Interviewer: We start with an 84-residue minibinder against quinol monooxygenase YgiN from the Rhizobium/Agrobacterium group.

The target is: MIEAIFAFRAKPGKEDQLREATLAIVEPTRSEEGCIQFVVLEDTDAPGTFFIRETWRDQAALDAHFAQPYLQELVEIHKQILAEPLKQHTLKVYA

The starting design is: SMTEREKIEELIRLIRKALESGDDKEELAEDIRRAIEDLRDDGILRDYARFYAARISFQSKNTGKLNDDDLREFLETLEEQLKQ

The predicted pose of the binder on its target:
């Protein structure tokens, strides 16, 4: 299994746009074969700061997710509205 | 053995050559795929370089072809990673 957290933050004034764009990929992502978990989180103390907690069956499932047209569309939006480049944490689960 | 920097630089060289070739990229496509998998196995790629590596690996495996727009984006992310 692949366990990951993606962390990203909107430029000032772009928080609602980022939230809407991120939420738009939830249903199609959860419908992908090999998606086990896909949870969008926003820091309540820092509106516009998001985390996505993801679990994928294997690397092939995650690769297929990254190849989706709606992911490429989201990355183009990221280039315009993220304050910094997105960070990916690939994780080991202890508990 | 090659350093992480040297492995990224070799992949950049292959991608640039593929973008210059135009017509016939089949042999370069295989070299690029192998270089991508080597870097992924070693855990070298970060952030958006991981994203484009995954996209290119998946698409080329299923179609046998490389997308030039994805290659150009990948090149940018690799060059950015080298600055870190």
């Amino acid at each position: 299994m692949i366990e990951a957290i993606f962390a990203f933050r909107a430029k000032p004034g772009k928080e609602d746009q980022l939230r809407e764009a991120t939420l738009a990929i939830v249903e199609p992502t959860r419908s992908e074969e090999g998606c086990i978990q896909f949870v969008v989180l926003e820091d309540t103390d820092a509106p516009g700061t998001f985390f996505i907690r993801e679990t994928w069956r294997d690397q092939a499932a995650l690769d297929a997710h990254f190849a989706q047209p709606y992911l490429q569309e989201l990355v183009e939006i990221h280039k315009q509205i993220l304050a910094e480049p997105l960070k990916q944490h690939t994780l080991k689960v202890y508990a | 053995s090659m350093t992480e920097r040297e492995k990224i630089e070799e992949l950049i060289r292959l991608i640039r050559k593929a973008l210059e070739s135009g017509d016939d990229k089949e042999e370069l496509a295989e070299d690029i795929r192998r270089a991508i998998e080597d870097l992924r196995d070693d855990g070298i790629l970060r952030d958006y370089a991981r994203f484009y590596a995954a996209r290119i690996s998946f698409q080329s495996k299923n179609t046998g072809k490389l997308n030039d727009d994805d290659l150009r984006e990948f090149l940018e992310t690799l060059e950015e990673q080298l600055k870190q």

How does it sit?

Designer: Every structure and binding effect here is computed by a prediction model, not measured in a laboratory. The binder's third helix makes most of the contact. Its Y48 lies against target V75, P85 and L86 and hydrogen-bonds to H78. Binder F51 meets target F66, L71 and V75, while binder A54, R55 and F58 follow the target surface from D63 to Q72. Binder R50 hydrogen-bonds to a target strand. Around this core, binder R40, D47 and E73 form salt bridges with target D63, K87 and K79, respectively. Each variant is compared with the reference, the best design so far.

Interviewer: Does Y48→N + R50→E strengthen or weaken the complex?

Designer: It weakens it in the prediction, and the pose changes. Binder N48 leaves the tyrosine's nonpolar patch and hydrogen-bonds to target R57. Binder E50 loses arginine's bonds to target Q88 and T90 and only grazes M1. Either loss could contribute.

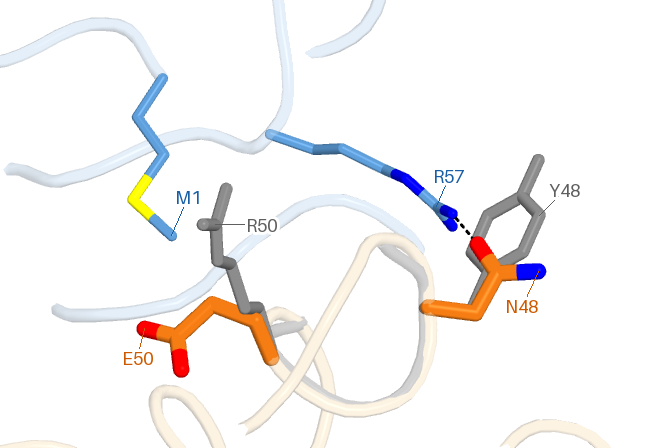
Y48→N + R50→E near target M1 and R57, with the old binder laid onto the new pose, old side chains gray, new ones orange and target residues blue. The close-ups each come from a single predicted structure, whose polar contacts are dashed; the text goes by what most predictions agree on, which may be fewer bonds.

Interviewer: True or false: the F58→G + E73→D variant and the reference bind about equally?

Designer: False; predicted binding is far worse, with no reliable pose. Glycine removes the ring that covered target D63, A64 and A67. Aspartate shortens the acid on the binder's fourth helix that paired with target K79. This variant cannot separate the two effects.

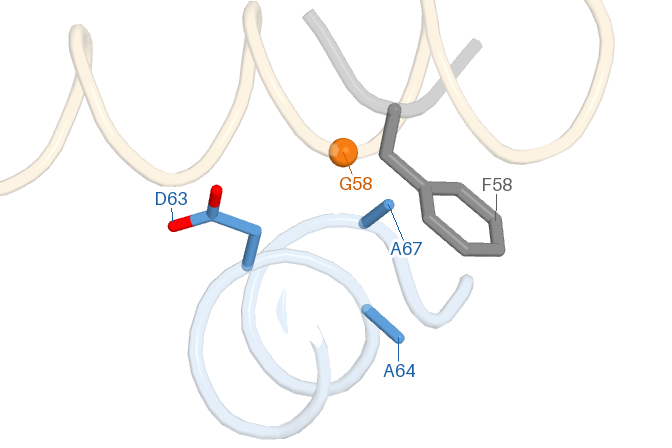
F58→G beside target D63, A64 and A67.

Interviewer: Would F58→L + E73→D disrupt binding?

Designer: Yes, the model predicts severe disruption and cannot place the binder confidently. Leucine is hydrophobic, but may cover the target's small alanines less well than a flat ring. The edit at binder 73 again clouds that inference.

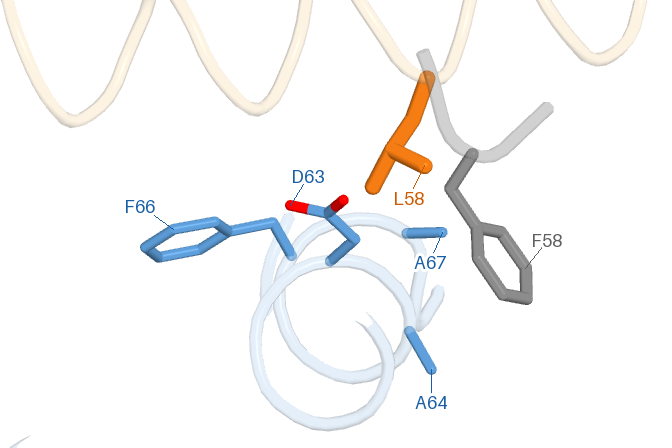
F58→L beside target D63, A64, F66 and A67.

Interviewer: Does binding survive D47→H + F51→I intact?

Designer: No, it is predicted to weaken. In the binder's loop, H47 rests on target P85, giving up the K87 salt bridge and the Q88 backbone bond. Binder I51 keeps target F66 and V75 but misses L71. Binder Y48 and R55 also lose contacts, and new bonds from binder Y52 to target E76 and K79 apparently do not compensate.

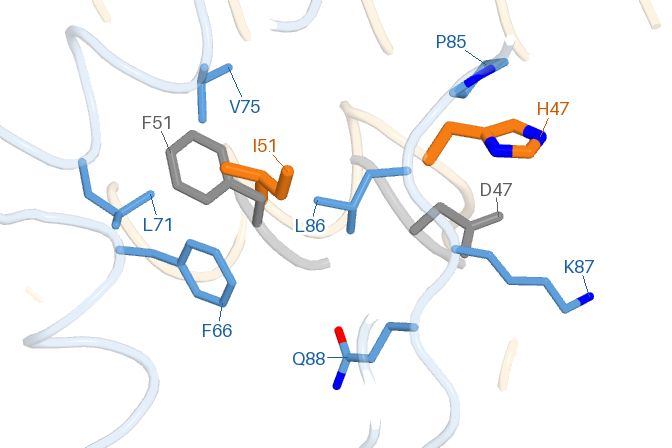
D47→H + F51→I among target F66, L71, V75, P85 and K87.

Interviewer: Does R55→L make the complex stronger or weaker?

Designer: Far weaker, as modelled, with no dependable pose. The arginine lay along target F66, A67 and Q72, hydrogen-bonding to the first two through their backbone and also to Q72. Leucine's side chain cannot make such bonds, which probably explains part of the loss.

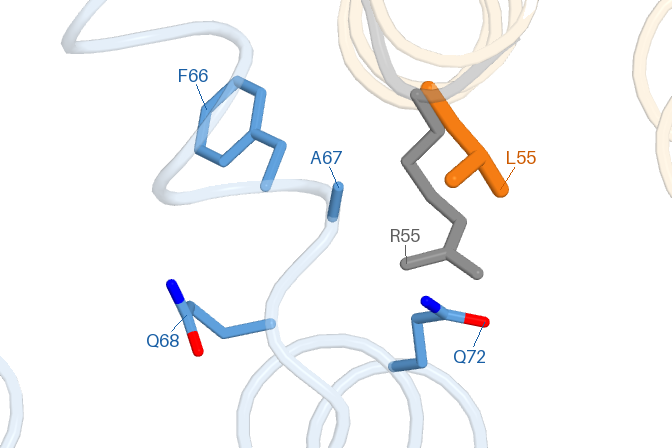
R55→L near target F66, A67, Q68 and Q72.

Interviewer: Suppose I claim that Y48→I + E73→R binds about as well as the reference.

Designer: The prediction says false: it is far worse, and its placement is uncertain. Isoleucine lacks the tyrosine's ring and its bond to target H78. Arginine might suit target E76, but replaces the partner of target K79 with a like charge. Either edit could be responsible.

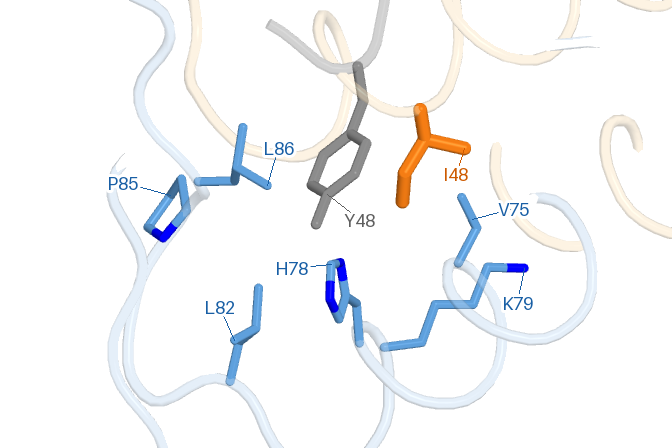
Y48→I near target V75, H78, P85 and L86.

Interviewer: Would F51→Y + S60→A disrupt binding?

Designer: No, it greatly enhances predicted binding, and this variant becomes the reference. Binder Y51 keeps the ring contacts with target F66, L71 and V75, and adds packing and hydrogen bonds to Q72, including its backbone. Binder Y52 also engages Q72, while binder R55 loses its bond there. Tyrosine seems to suit a nonpolar patch with a polar rim. Binder A60 makes no lasting target contact, but alanine could stabilize the helix, so the credit cannot be divided.

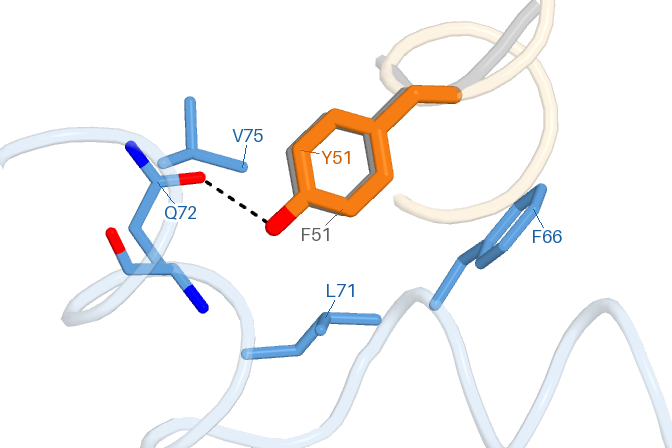
F51→Y among target F66, L71, Q72 and V75.

Interviewer: Does binding come through F58→K intact?

Designer: No, it falls sharply in the model, leaving no trustworthy pose. In this reference the ring rests on target A64 and A67. A flexible, charged lysine is probably a poor cover for their methyl groups, even with target D63 nearby.

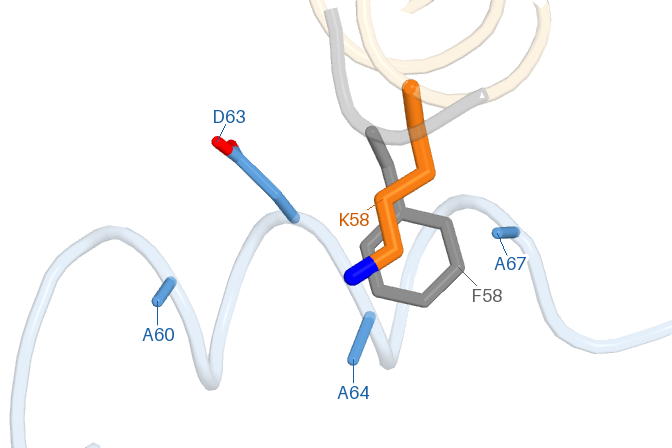
F58→K near target A60, D63, A64 and A67.

Interviewer: Does Y48→M + F58→K strengthen or weaken the complex?

Designer: It greatly weakens the predicted complex, and no clear pose emerges. Methionine gives up the tyrosine's ring and its bond to target H78. Since the lysine alone was so damaging, we learn little about methionine itself.

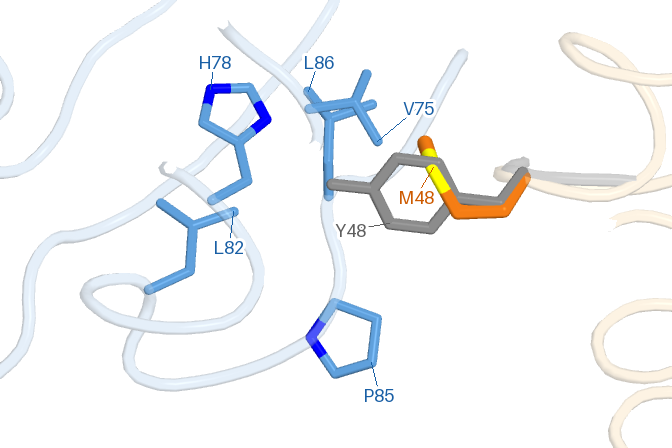
Y48→M near target V75, H78, P85 and L86, with the variant laid onto the earlier design's pose.

Interviewer: True or false: F58→Y and the reference bind about equally?

Designer: True, as computed, so the reference keeps F58. Tyrosine still covers target A64 and A67 and also touches D63. The aromatic ring seems to be what matters, with the hydroxyl tolerated.

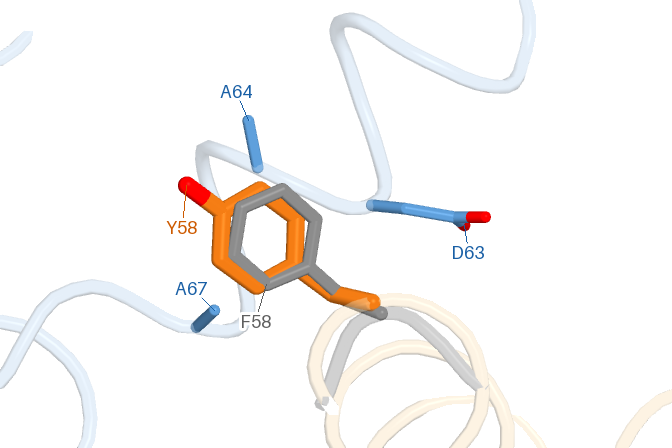
F58→Y beside target D63, A64 and A67.

Interviewer: Would R55→A disrupt binding?

Designer: Yes, predicted binding is worse. Alanine touches target A67 but loses arginine's backbone bonds and its contact with F66 and Q72. Binder D47 and R50 also lose bonds to the target strand, though binder Y48 gains contact with target H78. With leucine also faring poorly, this position seems to need arginine's reach and hydrogen bonding.

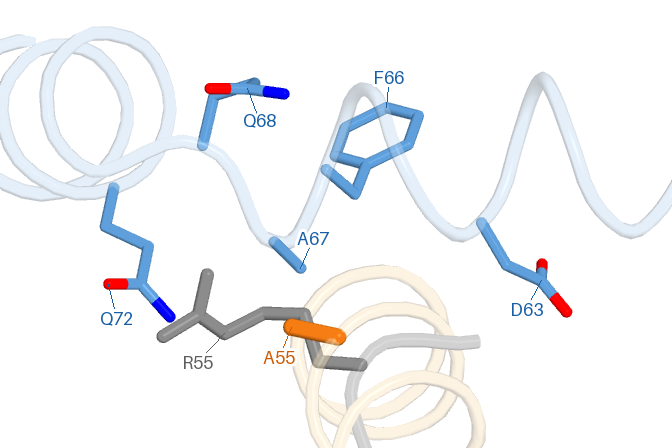
R55→A near target F66, A67 and Q72.

Interviewer: Does binding survive E73→D intact?

Designer: Yes, predicted binding is about the same, and the edit is not kept. The shorter acid still pairs with target K79 and still sits near the like charge of E76. This suggests that the earlier losses involving E73→D came mainly from replacing binder F58, although the reference has since changed.

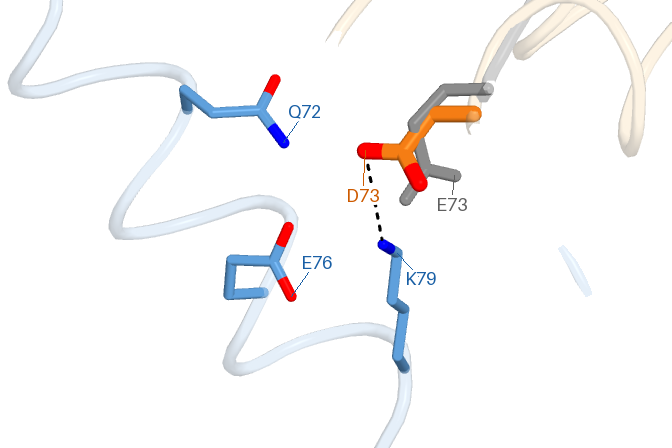
E73→D near target Q72, E76 and K79.

Interviewer: Is the complex stronger or weaker with Y51→G + F58→Y?

Designer: Much weaker in the prediction, without a settled pose. Tyrosine at binder 58 was tolerated alone, which points to the glycine. It removes both the ring against target F66, L71 and V75 and the hydroxyl available to Q72.

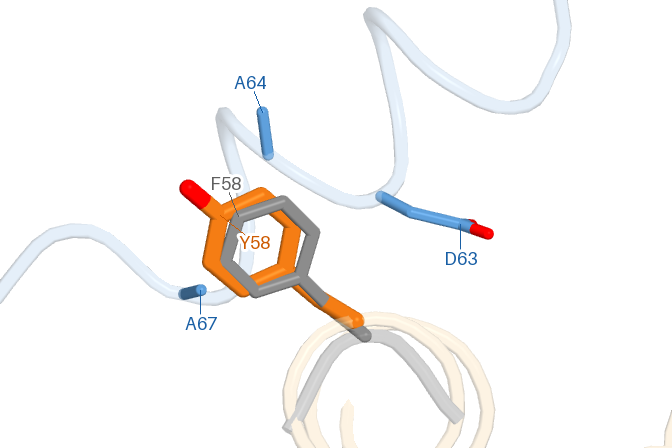
F58→Y with target D63, A64 and A67.

Interviewer: The claim is that R40→Q + Y51→L matches the reference. True or false?

Designer: False; expected binding is far worse, and the binder's position is unresolved. Glutamine removes the charge on the binder's second helix that paired with target D63. Leucine has neither tyrosine's flat face nor a way to hydrogen-bond to target Q72. Both losses may matter.

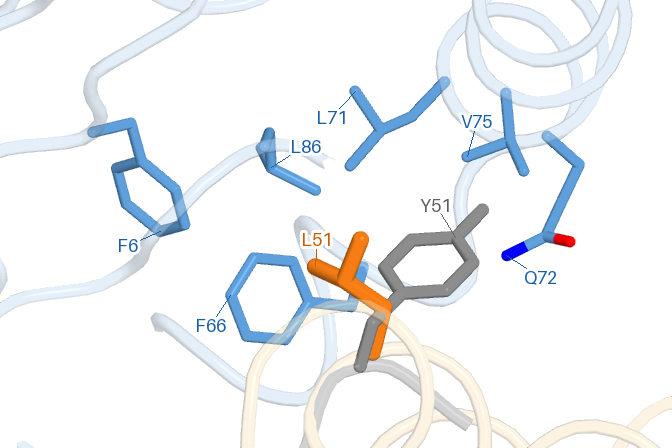
Y51→L among target F66, L71, Q72 and V75.

Interviewer: Would Y48→F + R50→T disturb binding?

Designer: Yes, modelled binding declines. Binder F48 lies against target V75, H78, K79 and P85 but cannot hydrogen-bond to H78. Binder T50 loses the bond to target T90 and only brushes Q88, and binder D47 loses its Q88 backbone bond. Keeping a ring at 48 seems insufficient when these polar links go together.

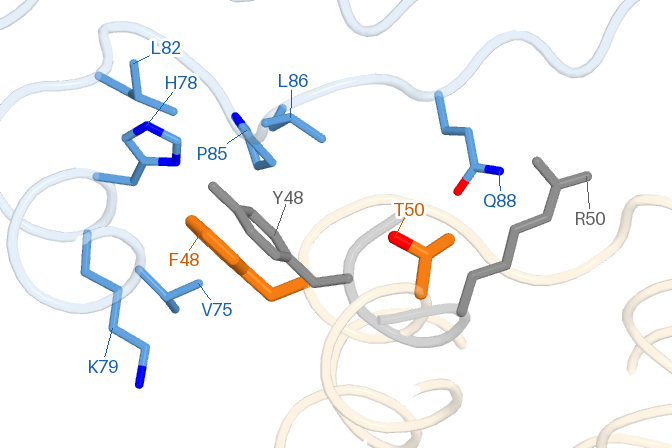
Y48→F + R50→T near target V75, H78, K79, P85 and Q88.

Interviewer: Does binding survive A54→G intact?

Designer: Yes, and it is predicted to improve, making this the reference. Alanine pressed against target D63 and F66, whereas glycine hardly meets them, and binder R50 gains a bond to the target's Q88 backbone. The contacts do not fully explain the gain. Glycine usually destabilizes a helix, but losing the methyl group may let this one seat better.

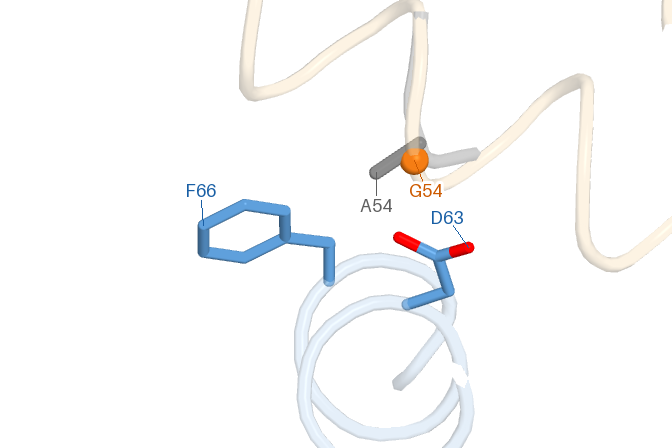
A54→G beside target D63 and F66.

Interviewer: Does Y48→V + Y51→F strengthen or weaken the complex?

Designer: It weakens it, by prediction. Binder V48 just skims target L86, losing V75, P85 and the H78 bond. Binder F51 keeps its nonpolar contacts but loses hydrogen bonds to target Q72 and the F66 backbone. Binder Y52 also loses its Q72 bond, while binder R55 regains one. Each edit plausibly costs something.

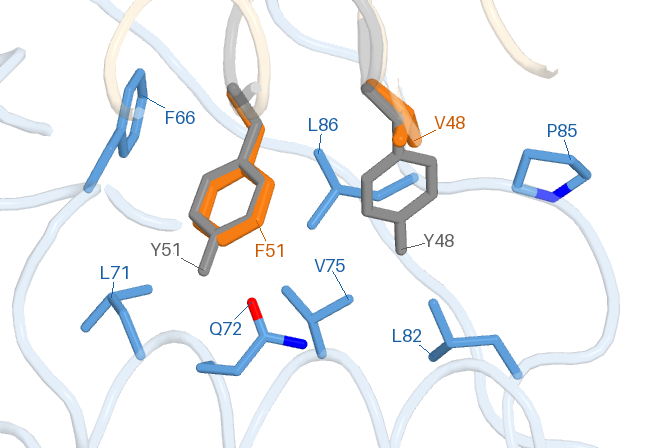
Y48→V + Y51→F among target F66, L71, Q72, V75, P85 and L86.

Interviewer: Which design ranks best overall?

Designer: The one carrying F51→Y + A54→G + S60→A. It is predicted to bind far better than the start, with a confidently modelled interface.

Its sequence is: SMTEREKIEELIRLIRKALESGDDKEELAEDIRRAIEDLRDDGILRDYARYYAGRISFQAKNTGKLNDDDLREFLETLEEQLKQ

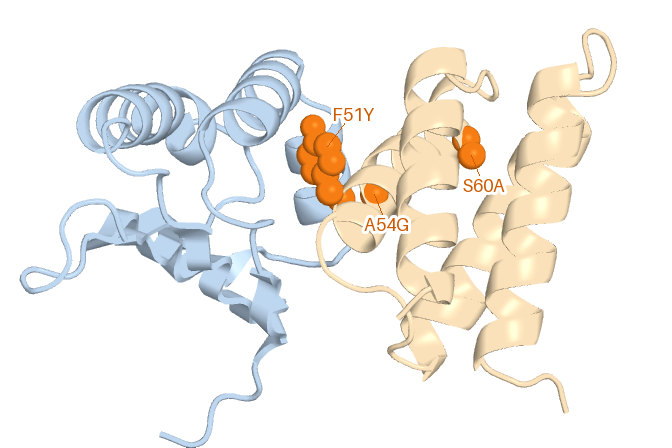
The whole final complex, with the target pale blue, the binder pale orange and side chains that differ from the start as orange spheres.

Interviewer: What does this target want from a binder?

Designer: The predictions favor a helix presenting three aromatic rings. They prefer tyrosine at binder 48, covering target V75, P85 and L86 while bonding to H78, and tyrosine at binder 51, covering target F66, L71 and V75 while bonding to Q72. Both preferences rest on paired edits. At binder 58, either phenylalanine or tyrosine suits target A64 and A67.

They also favor arginine at binder 55, reaching the target backbone, and glycine over alanine at 54. At the edges, the best design keeps binder D47 and R50 against the target strand and binder R40 against target D63, though none was changed alone. Either acid serves at binder 73. The predictions argue against replacing the rings with small, aliphatic or charged side chains, and against trading the hydrogen bonds of binder R55 for nonpolar contact alone.